Nanobody design against a bacterial YbjN domain-containing protein

Target sequence: MITDFLHKCGDTDKEFVSENEWWVVSGSVKVQIFLTNMEENAELVVAANLFPYPEQNAEVNAYVLKLNGTLKLKGVSFGIRNQHLILSYIRPVQGLDPGELEWIIASIAVIADEYDDFLIEKFKL

Starting nanobody: QVQLQESGGGLVQAGGSLRLSCAVSGISVDWFSTYWYRQAPGKQRELVAIINFFGVIKYADSAKGRFTISRDNTKNTVYLQMDNLKPEDTAVYYCNAGNSRGDYWGQGTQVTVSS

Structure prediction before any mutation:
Amino acid sequence: MITDFLHKCGDTDKEFVSENEWWVVSGSVKVQIFLTNMEENAELVVAANLFPYPEQNAEVNAYVLKLNGTLKLKGVSFGIRNQHLILSYIRPVQGLDPGELEWIIASIAVIADEYDDFLIEKFKL
Amino acid sequence: QVQLQESGGGLVQAGGSLRLSCAVSGISVDWFSTYWYRQAPGKQRELVAIINFFGVIKYADSAKGRFTISRDNTKNTVYLQMDNLKPEDTAVYYCNAGNSRGDYWGQGTQVTVSS
Repeated sequence: MITDFLHKCGDTDKEFVSENEWWVVSGSVKVQIFLTNMEENAELVVAANLFPYPEQNAEVNAYVLKLNGTLKLKGVSFGIRNQHLILSYIRPVQGLDPGELEWIIASIAVIADEYDDFLIEKFKL
Repeated sequence: QVQLQESGGGLVQAGGSLRLSCAVSGISVDWFSTYWYRQAPGKQRELVAIINFFGVIKYADSAKGRFTISRDNTKNTVYLQMDNLKPEDTAVYYCNAGNSRGDYWGQGTQVTVSS
């Protein structure tokens, strides 16, 4: 299912790891795609690491938290995981179509391109 | 600067166990999605197990129920515990680590399972 959807996206390099684990290059961003399990209640996770973030910065955290509260991120959220600032989108896999997957990947890539260098430069990271 | 080094391979009789280690240097192991692959002579490399950046674990069908992947951040090492080994498991086993910035491979460790 997801592999077939990725073939239909008509974009950049795709790296297939397994049935439920993929890497896709969209623009300058490497995006990870995976399912949480193999059951009908599985969730699709689409994510990108922006940059290492081992020492948290209260100004950055407040800034991205405000962004999460806007309509600008198209359902994508900033988060912190394993000492990285990340972007992610999570939804049930059931009912997913190729256009929706393509839109999610593009949204993460656009937001990552927009904010990666900006945040580093603005907050001297 | 990032280096992966596998160890723990060897010769074992069918039904036996081995524990492979992939020691990571230069960066924290939990900054990666980590993969174990294997390649038998004359065959294509195949995925065996995954522990991804988010901690989600997956196994190839051939490994389910027999192999266990784990990550020890204190030792900066990923493990593959292999139980109930079969001659078909004979291969060079590679660890691979990837994130948004790079893709890194170890040198491989030979596992040989005798009948």

All structures and outcomes here are computed, with designs ranked on their predicted interfaces and no affinity measured. Numbering runs sequentially along each chain, without an antibody scheme.

The starting nanobody rests on the target's strands and adjoining loops, mainly through its CDR1 and CDR2 loops. Binder Phe53 and Phe54 lie near target Arg81, binder Tyr35 touches target Val17 and Trp23, and binder Lys58 pairs with target Glu21. Each trial alters the reference, meaning the best design so far. Swapped residues always belong to the binder.

Trial 1. What happens with proline in place of Ser33 in CDR1, and valine for Phe53 and arginine for Lys58 in CDR2? Prediction: The variant comes out behind, with no reliable pose. Proline lacks the hydroxyl Ser33 offers target Gln32, and valine probably cannot match the ring's packing against target Asn49 and Arg81. The reference stays.

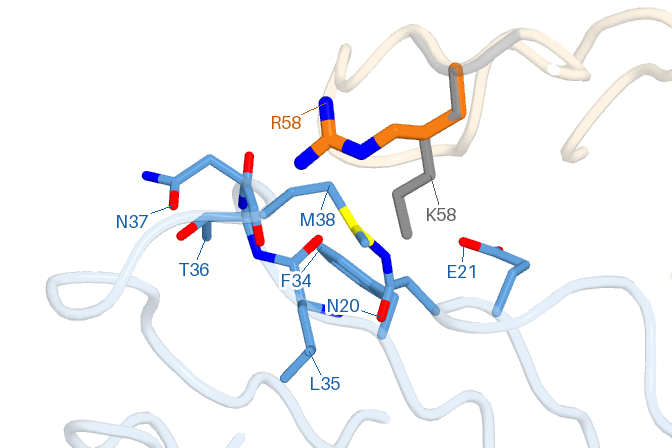
Arginine for Lys58, overlaid on the earlier pose near target Asn20 and Glu21, with the old side chain gray, the new orange and target residues blue. Here and below, any dashes link polar atoms that lie close in one sampled model; some don't hold up in repeat predictions, and the text doesn't count them.

Trial 2. What about tryptophan in place of Phe53, with glutamine for Gly98 and histidine for Arg101 in CDR3? Prediction: Predicted binding is greatly improved. The larger ring gives up target His84 but reaches Trp23, Ala47, Ala48 and Ile86, and hydrogen-bonds to Gln32. Where glycine only grazed target Trp23, glutamine packs against it and hydrogen-bonds to Glu15, Trp23 and Lys30. Histidine, replacing a barely engaged arginine, bonds to the target's Leu50 backbone. Any of these gains could contribute, and all three swaps enter the reference.

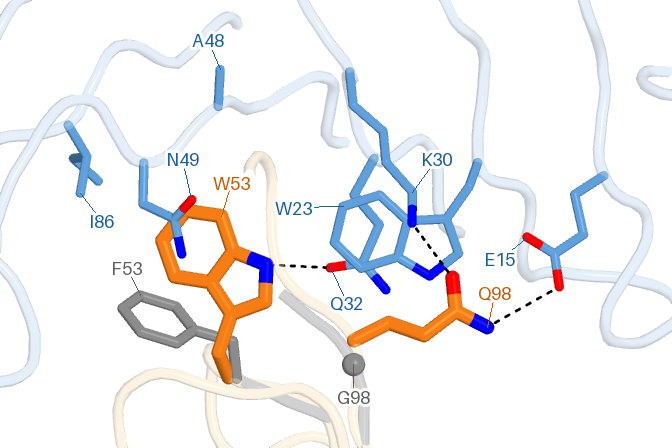
Tryptophan for Phe53 and glutamine for Gly98, with target Trp23, Lys30 and Gln32.

Trial 3. How does tyrosine in place of Asp30 in CDR1 fare alongside threonine for Trp53? Prediction: The pair is predicted to destabilize the complex severely and is dropped. Tyrosine keeps aspartate's contacts with target Asn82. Threonine preserves the hydrogen bonds to target Gln32, Arg81 and Asn82 but loses the ring's packing, suggesting that this site needs bulk too.

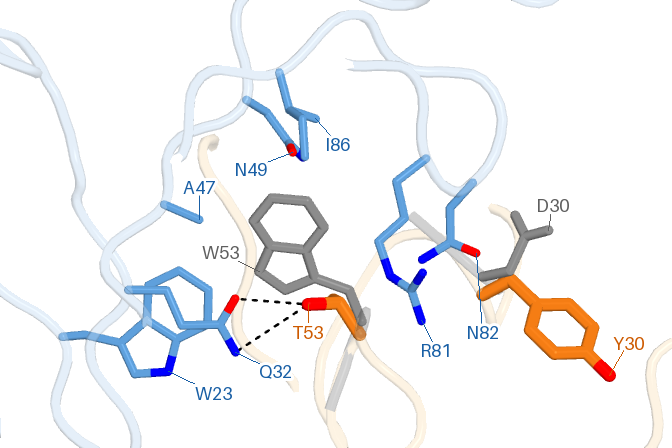
Threonine for Trp53 and tyrosine for Asp30, with target Gln32, Arg81 and Asn82.

Trial 4. What follows from leucine in place of Tyr35 in CDR1 and tryptophan for Phe54 in CDR2? Prediction: This design is predicted to bind far worse, and its placement is uncertain. Leucine cannot make tyrosine's hydrogen bonds to target Glu21, Trp23 and Gln32. Tryptophan may crowd the patch of target Phe34, Val45 and Ala47 that phenylalanine covers. Neither is kept.

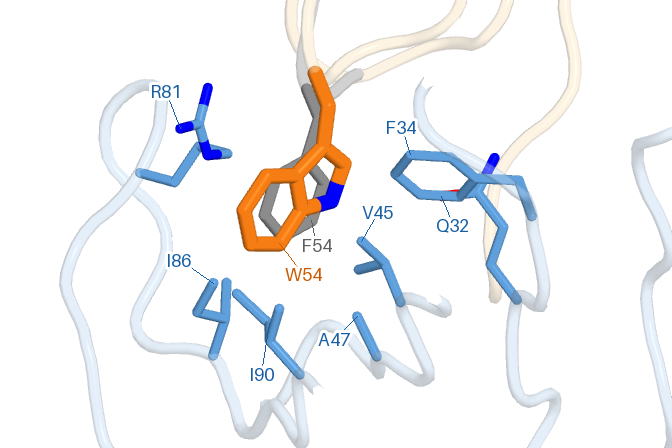
Tryptophan for Phe54, with target Phe34, Val45 and Ala47.

Trial 5. What if phenylalanine goes in place of Trp31 in CDR1, with tryptophan for Tyr35 and isoleucine for Gln98? Prediction: The variant falls far behind and is discarded. No dependable pose emerges, but the swaps remove the groups that hydrogen-bond to target His84, Glu21 and Glu15, respectively. Isoleucine seems a poor match for glutamine's charged neighbors.

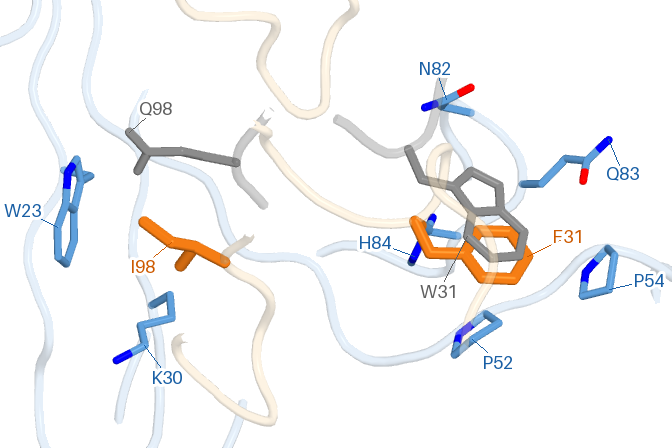
Phenylalanine for Trp31 and isoleucine for Gln98, with target Trp23, Lys30 and His84.

Trial 6. What comes of leucine in place of Phe54, plus isoleucine for Asn99 and leucine for Gly102 in CDR3? Prediction: Predicted binding is sharply reduced, leaving the reference as it is. The pose is unresolved. Leucine may cover target Phe34 less well than a ring, while the CDR3 swaps put greasy bulk beside charged target Lys30, previously only brushed.

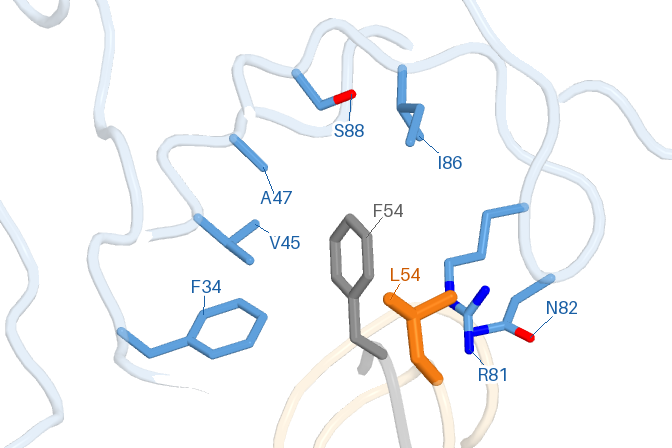
Leucine for Phe54, overlaid on the earlier pose near target Phe34 and Val45.

Trial 7. What is the effect of alanine in place of Trp31 and arginine for Lys58? Prediction: The pair is predicted to stabilize the complex and joins the reference. Alanine surrenders packing on target Pro52 and His84 and hydrogen bonds to Asn82 and His84. Arginine loses lysine's salt bridge to target Glu21 and bonds to Asn20, but keeps the Leu35 backbone bond and packs against Asn37 and Met38. That new packing may help, though the contacts do not clearly explain the gain.

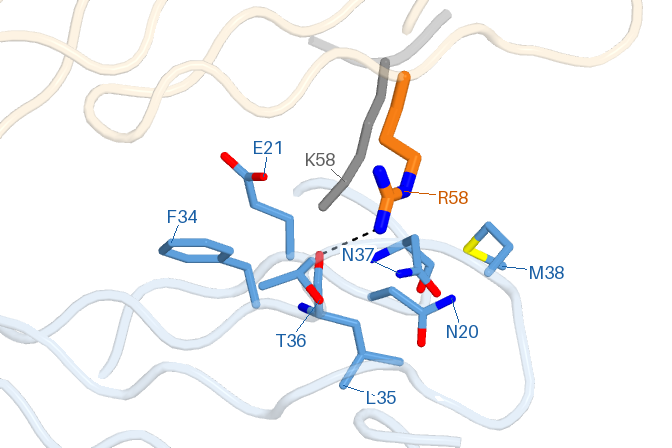
Arginine for Lys58, with target Glu21, Leu35, Asn37 and Met38.

Trial 8. How about valine in place of Tyr35, with tyrosine for Asn52 and phenylalanine for Trp53 in CDR2? Prediction: The design comes out far behind, without a trustworthy pose, and is set aside. Binder Tyr35 and Asn52 both hydrogen-bond to target Glu21. Valine cannot, and a bulky tyrosine at 52 may not fit beside target Phe34.

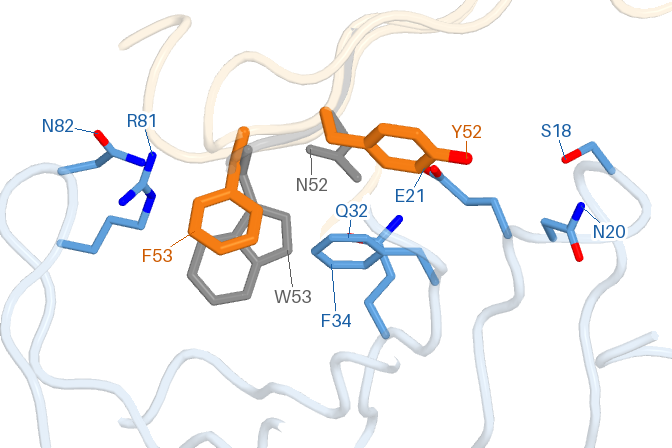
Phenylalanine for Trp53 and tyrosine for Asn52, overlaid on the earlier pose near target Glu21 and Gln32.

Trial 9. What results from serine in place of Asp30, lysine for Asn52 and phenylalanine for His101? Prediction: Far worse binding is predicted, so the reference holds. The model cannot place this variant confidently. Lysine could complement target Glu21 but may be too long for asparagine's spot, and phenylalanine cannot repeat histidine's hydrogen bond to the target's Leu50 backbone.

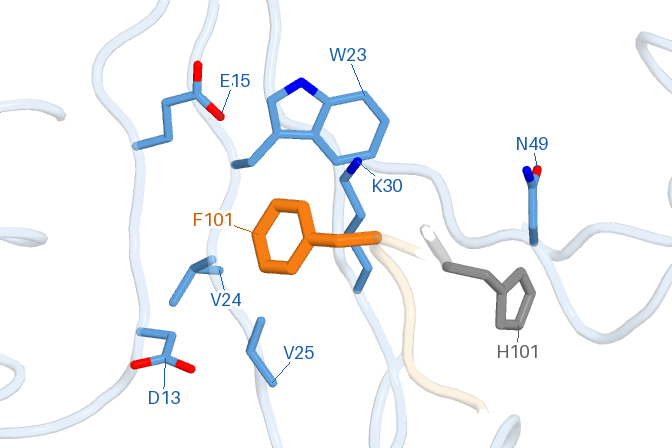
Phenylalanine for His101, with target Trp23, Lys30 and Asn49.

Trial 10. What does tyrosine in place of Ala31 do, together with leucine for Val56 in CDR2 and leucine for Ser100 in CDR3? Prediction: The set is predicted to destabilize the complex heavily and is rejected. With no firm pose, the cause is uncertain. Serine's hydrogen bonds to the backbone of target Lys30 and Asn49 are at risk, and leucine may overfill valine's space against target Phe34 and Thr36.

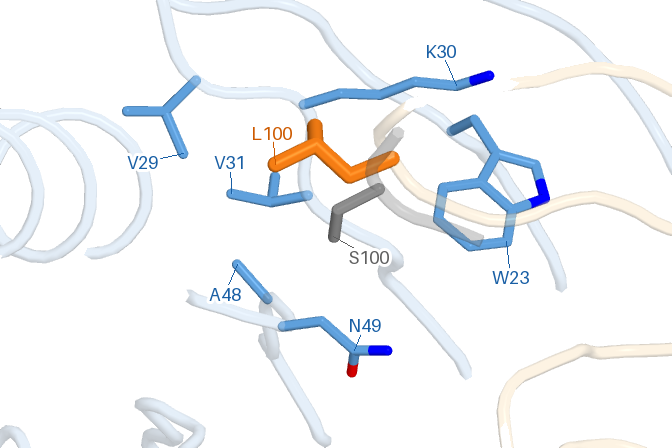
Leucine for Ser100, overlaid on the earlier pose near target Lys30 and Asn49.

Trial 11. How does the design respond to threonine in place of Ser33, leucine for Ile50 in CDR2 and asparagine for Phe54? Prediction: Predicted binding drops steeply, and nothing carries forward. The pose is unreliable. The first two swaps are modest changes beside target Gln32 and Val17, so the likelier cause is polar asparagine facing hydrophobic target Phe34 and Val45.

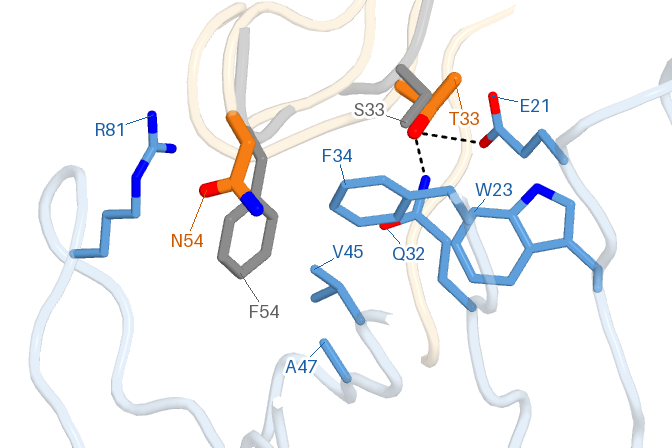
Asparagine for Phe54 and threonine for Ser33, with target Gln32, Phe34 and Val45.

Trial 12. What happens given phenylalanine in place of Ile50, isoleucine for Trp53 and leucine for Arg58? Prediction: This variant trails the reference by far and is dropped. It has no convincing pose. Isoleucine probably underfills the site around target Ala47 and Ile86, leucine lacks arginine's donor for the target's Leu35 backbone, and phenylalanine may crowd target Val17.

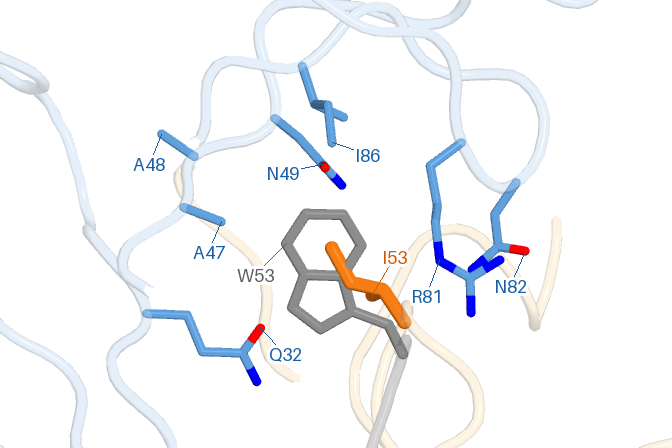
Isoleucine for Trp53, with target Ala47, Asn49 and Ile86.

Trial 13. What of valine in place of Tyr35 and isoleucine for Asn99? Prediction: The pair is predicted to bind much worse and is not kept. Again the pose is uncertain. Asn99 makes only glancing contact, so the plainer loss is tyrosine's packing on target Val17 and Glu21 and its hydrogen bonds.

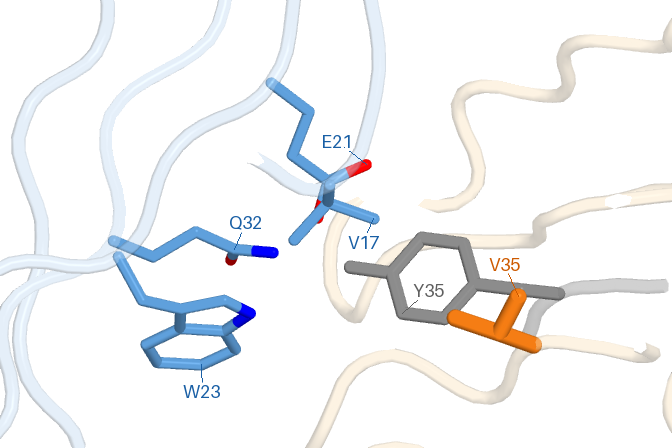
Valine for Tyr35, with target Val17, Glu21, Trp23 and Gln32.

Trial 14. What follows from aspartate in place of Gly55 in CDR2, with aspartate for Asn99 and serine for Asp103 in CDR3? Prediction: Predicted binding is improved, making this the reference. Asp55 forms a salt bridge with target Arg81, which glycine hardly reached, although binder Phe54 loses its backbone bond there. Binder Asp99 and Gly102 gain backbone hydrogen bonds to target Lys30, and serine removes a negative charge near target Glu15. Better charge matching plausibly explains the joint gain.

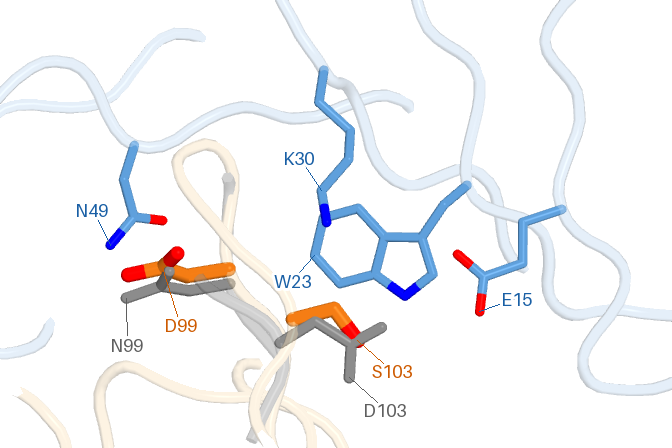
Aspartate for Asn99 and serine for Asp103, with target Glu15 and Lys30.

Trial 15. What about tryptophan in place of Ala31, phenylalanine for Trp53 and asparagine for Asp99? Prediction: Predicted binding is essentially unchanged, and the reference stays. Tryptophan regains packing on target Pro52 and His84. Phenylalanine loses target Gln32, Ala47 and Ala48 but still packs on Asn49, Arg81 and Ile86. Asparagine retains the backbone bond to target Lys30. Gains and losses may cancel.

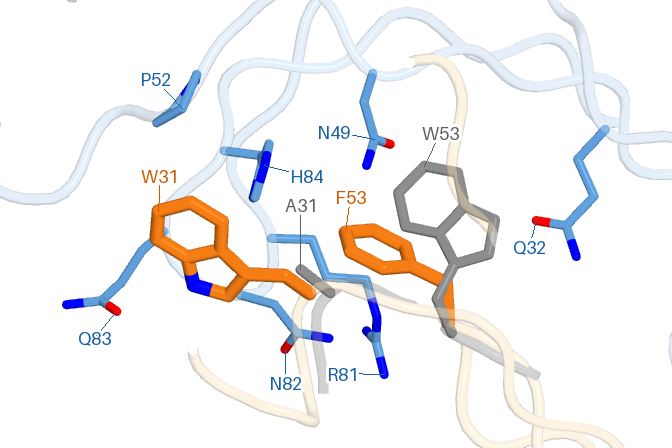
Phenylalanine for Trp53 and tryptophan for Ala31, with target Gln32, Pro52 and His84.

Trial 16. What comes of asparagine in place of Asp30, tryptophan for Ser33 and phenylalanine for Gly102? Prediction: The variant lands far behind, lacks a credible pose and is discarded. Large rings may clash where small residues sit close enough to hydrogen-bond to target Gln32 and Lys30.

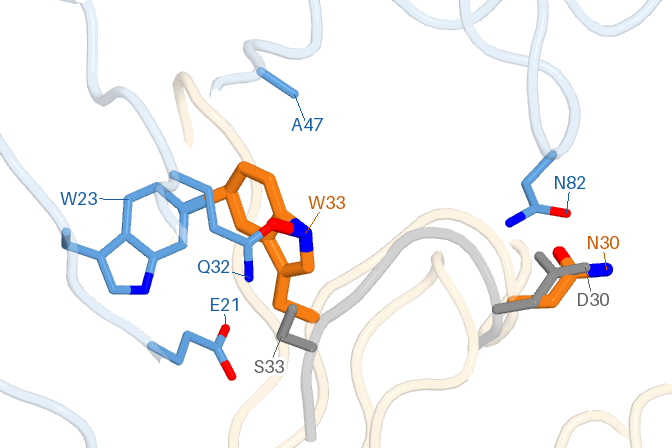
Tryptophan for Ser33 and asparagine for Asp30, with target Gln32 and Asn82.

Trial 17. How do valine in place of Ile50 and glutamate for Asp55 fare? Prediction: Together they are predicted to destabilize the complex greatly, and neither is kept. Shorter valine loses packing on target Val17 and Glu21, longer glutamate misses the salt bridge to target Arg81, and binder Asn52 loses its bond to target Glu21. Length seems to matter even when the chemistry is conserved.

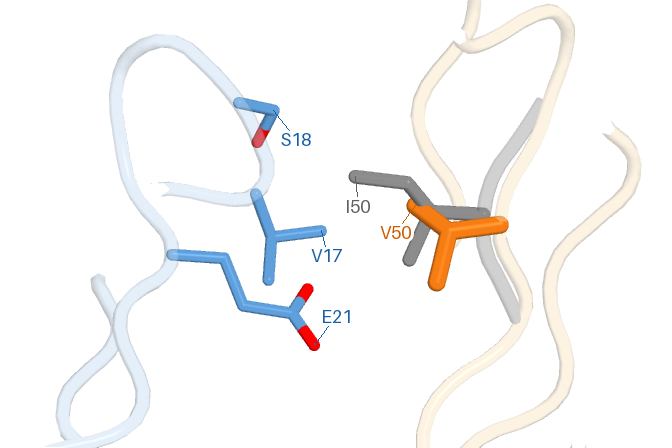
Valine for Ile50, with target Val17, Ser18 and Glu21.

The best design comes from trial 14 and also carries the swaps of trials 2 and 7. It is predicted to bind far better than the start, with moderate confidence in its modelled interface.

Final nanobody: QVQLQESGGGLVQAGGSLRLSCAVSGISVDAFSTYWYRQAPGKQRELVAIINWFDVIRYADSAKGRFTISRDNTKNTVYLQMDNLKPEDTAVYYCNAQDSHGSYWGQGTQVTVSS

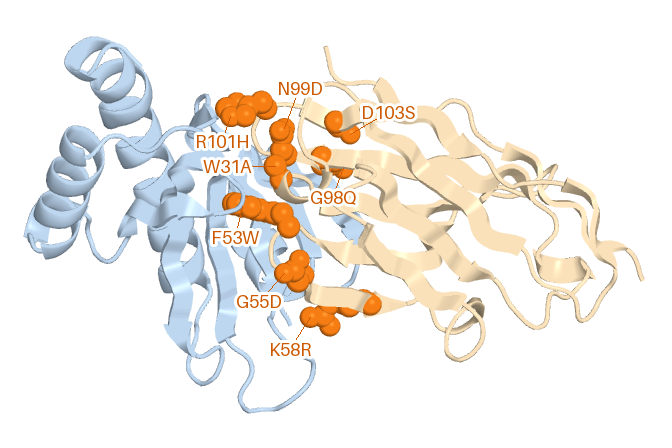
The final complex, with the target pale blue, the binder pale orange and side chains that differ from the start as orange spheres.

Since every trial combines swaps, single-position lessons are inferences. The predictions favor an aromatic core: tryptophan, or in some settings phenylalanine, at binder position 53 against target Asn49, Arg81 and Ile86; Phe54 on target Phe34; and Tyr35 bonding to target Glu21, Trp23 and Gln32. Around it they favor binder Ile50 on target Val17, Asn52 at target Glu21, Asp55 opposite target Arg81, Arg58 toward target Met38, and Gln98 and His101 as hydrogen-bond partners. Position 31 accepts alanine or tryptophan. They disfavor nonaromatic residues at binder positions 35, 53 and 54, bulk at 33, 100 and 102, greasy side chains beside target Lys30, and negative charge near target Glu15.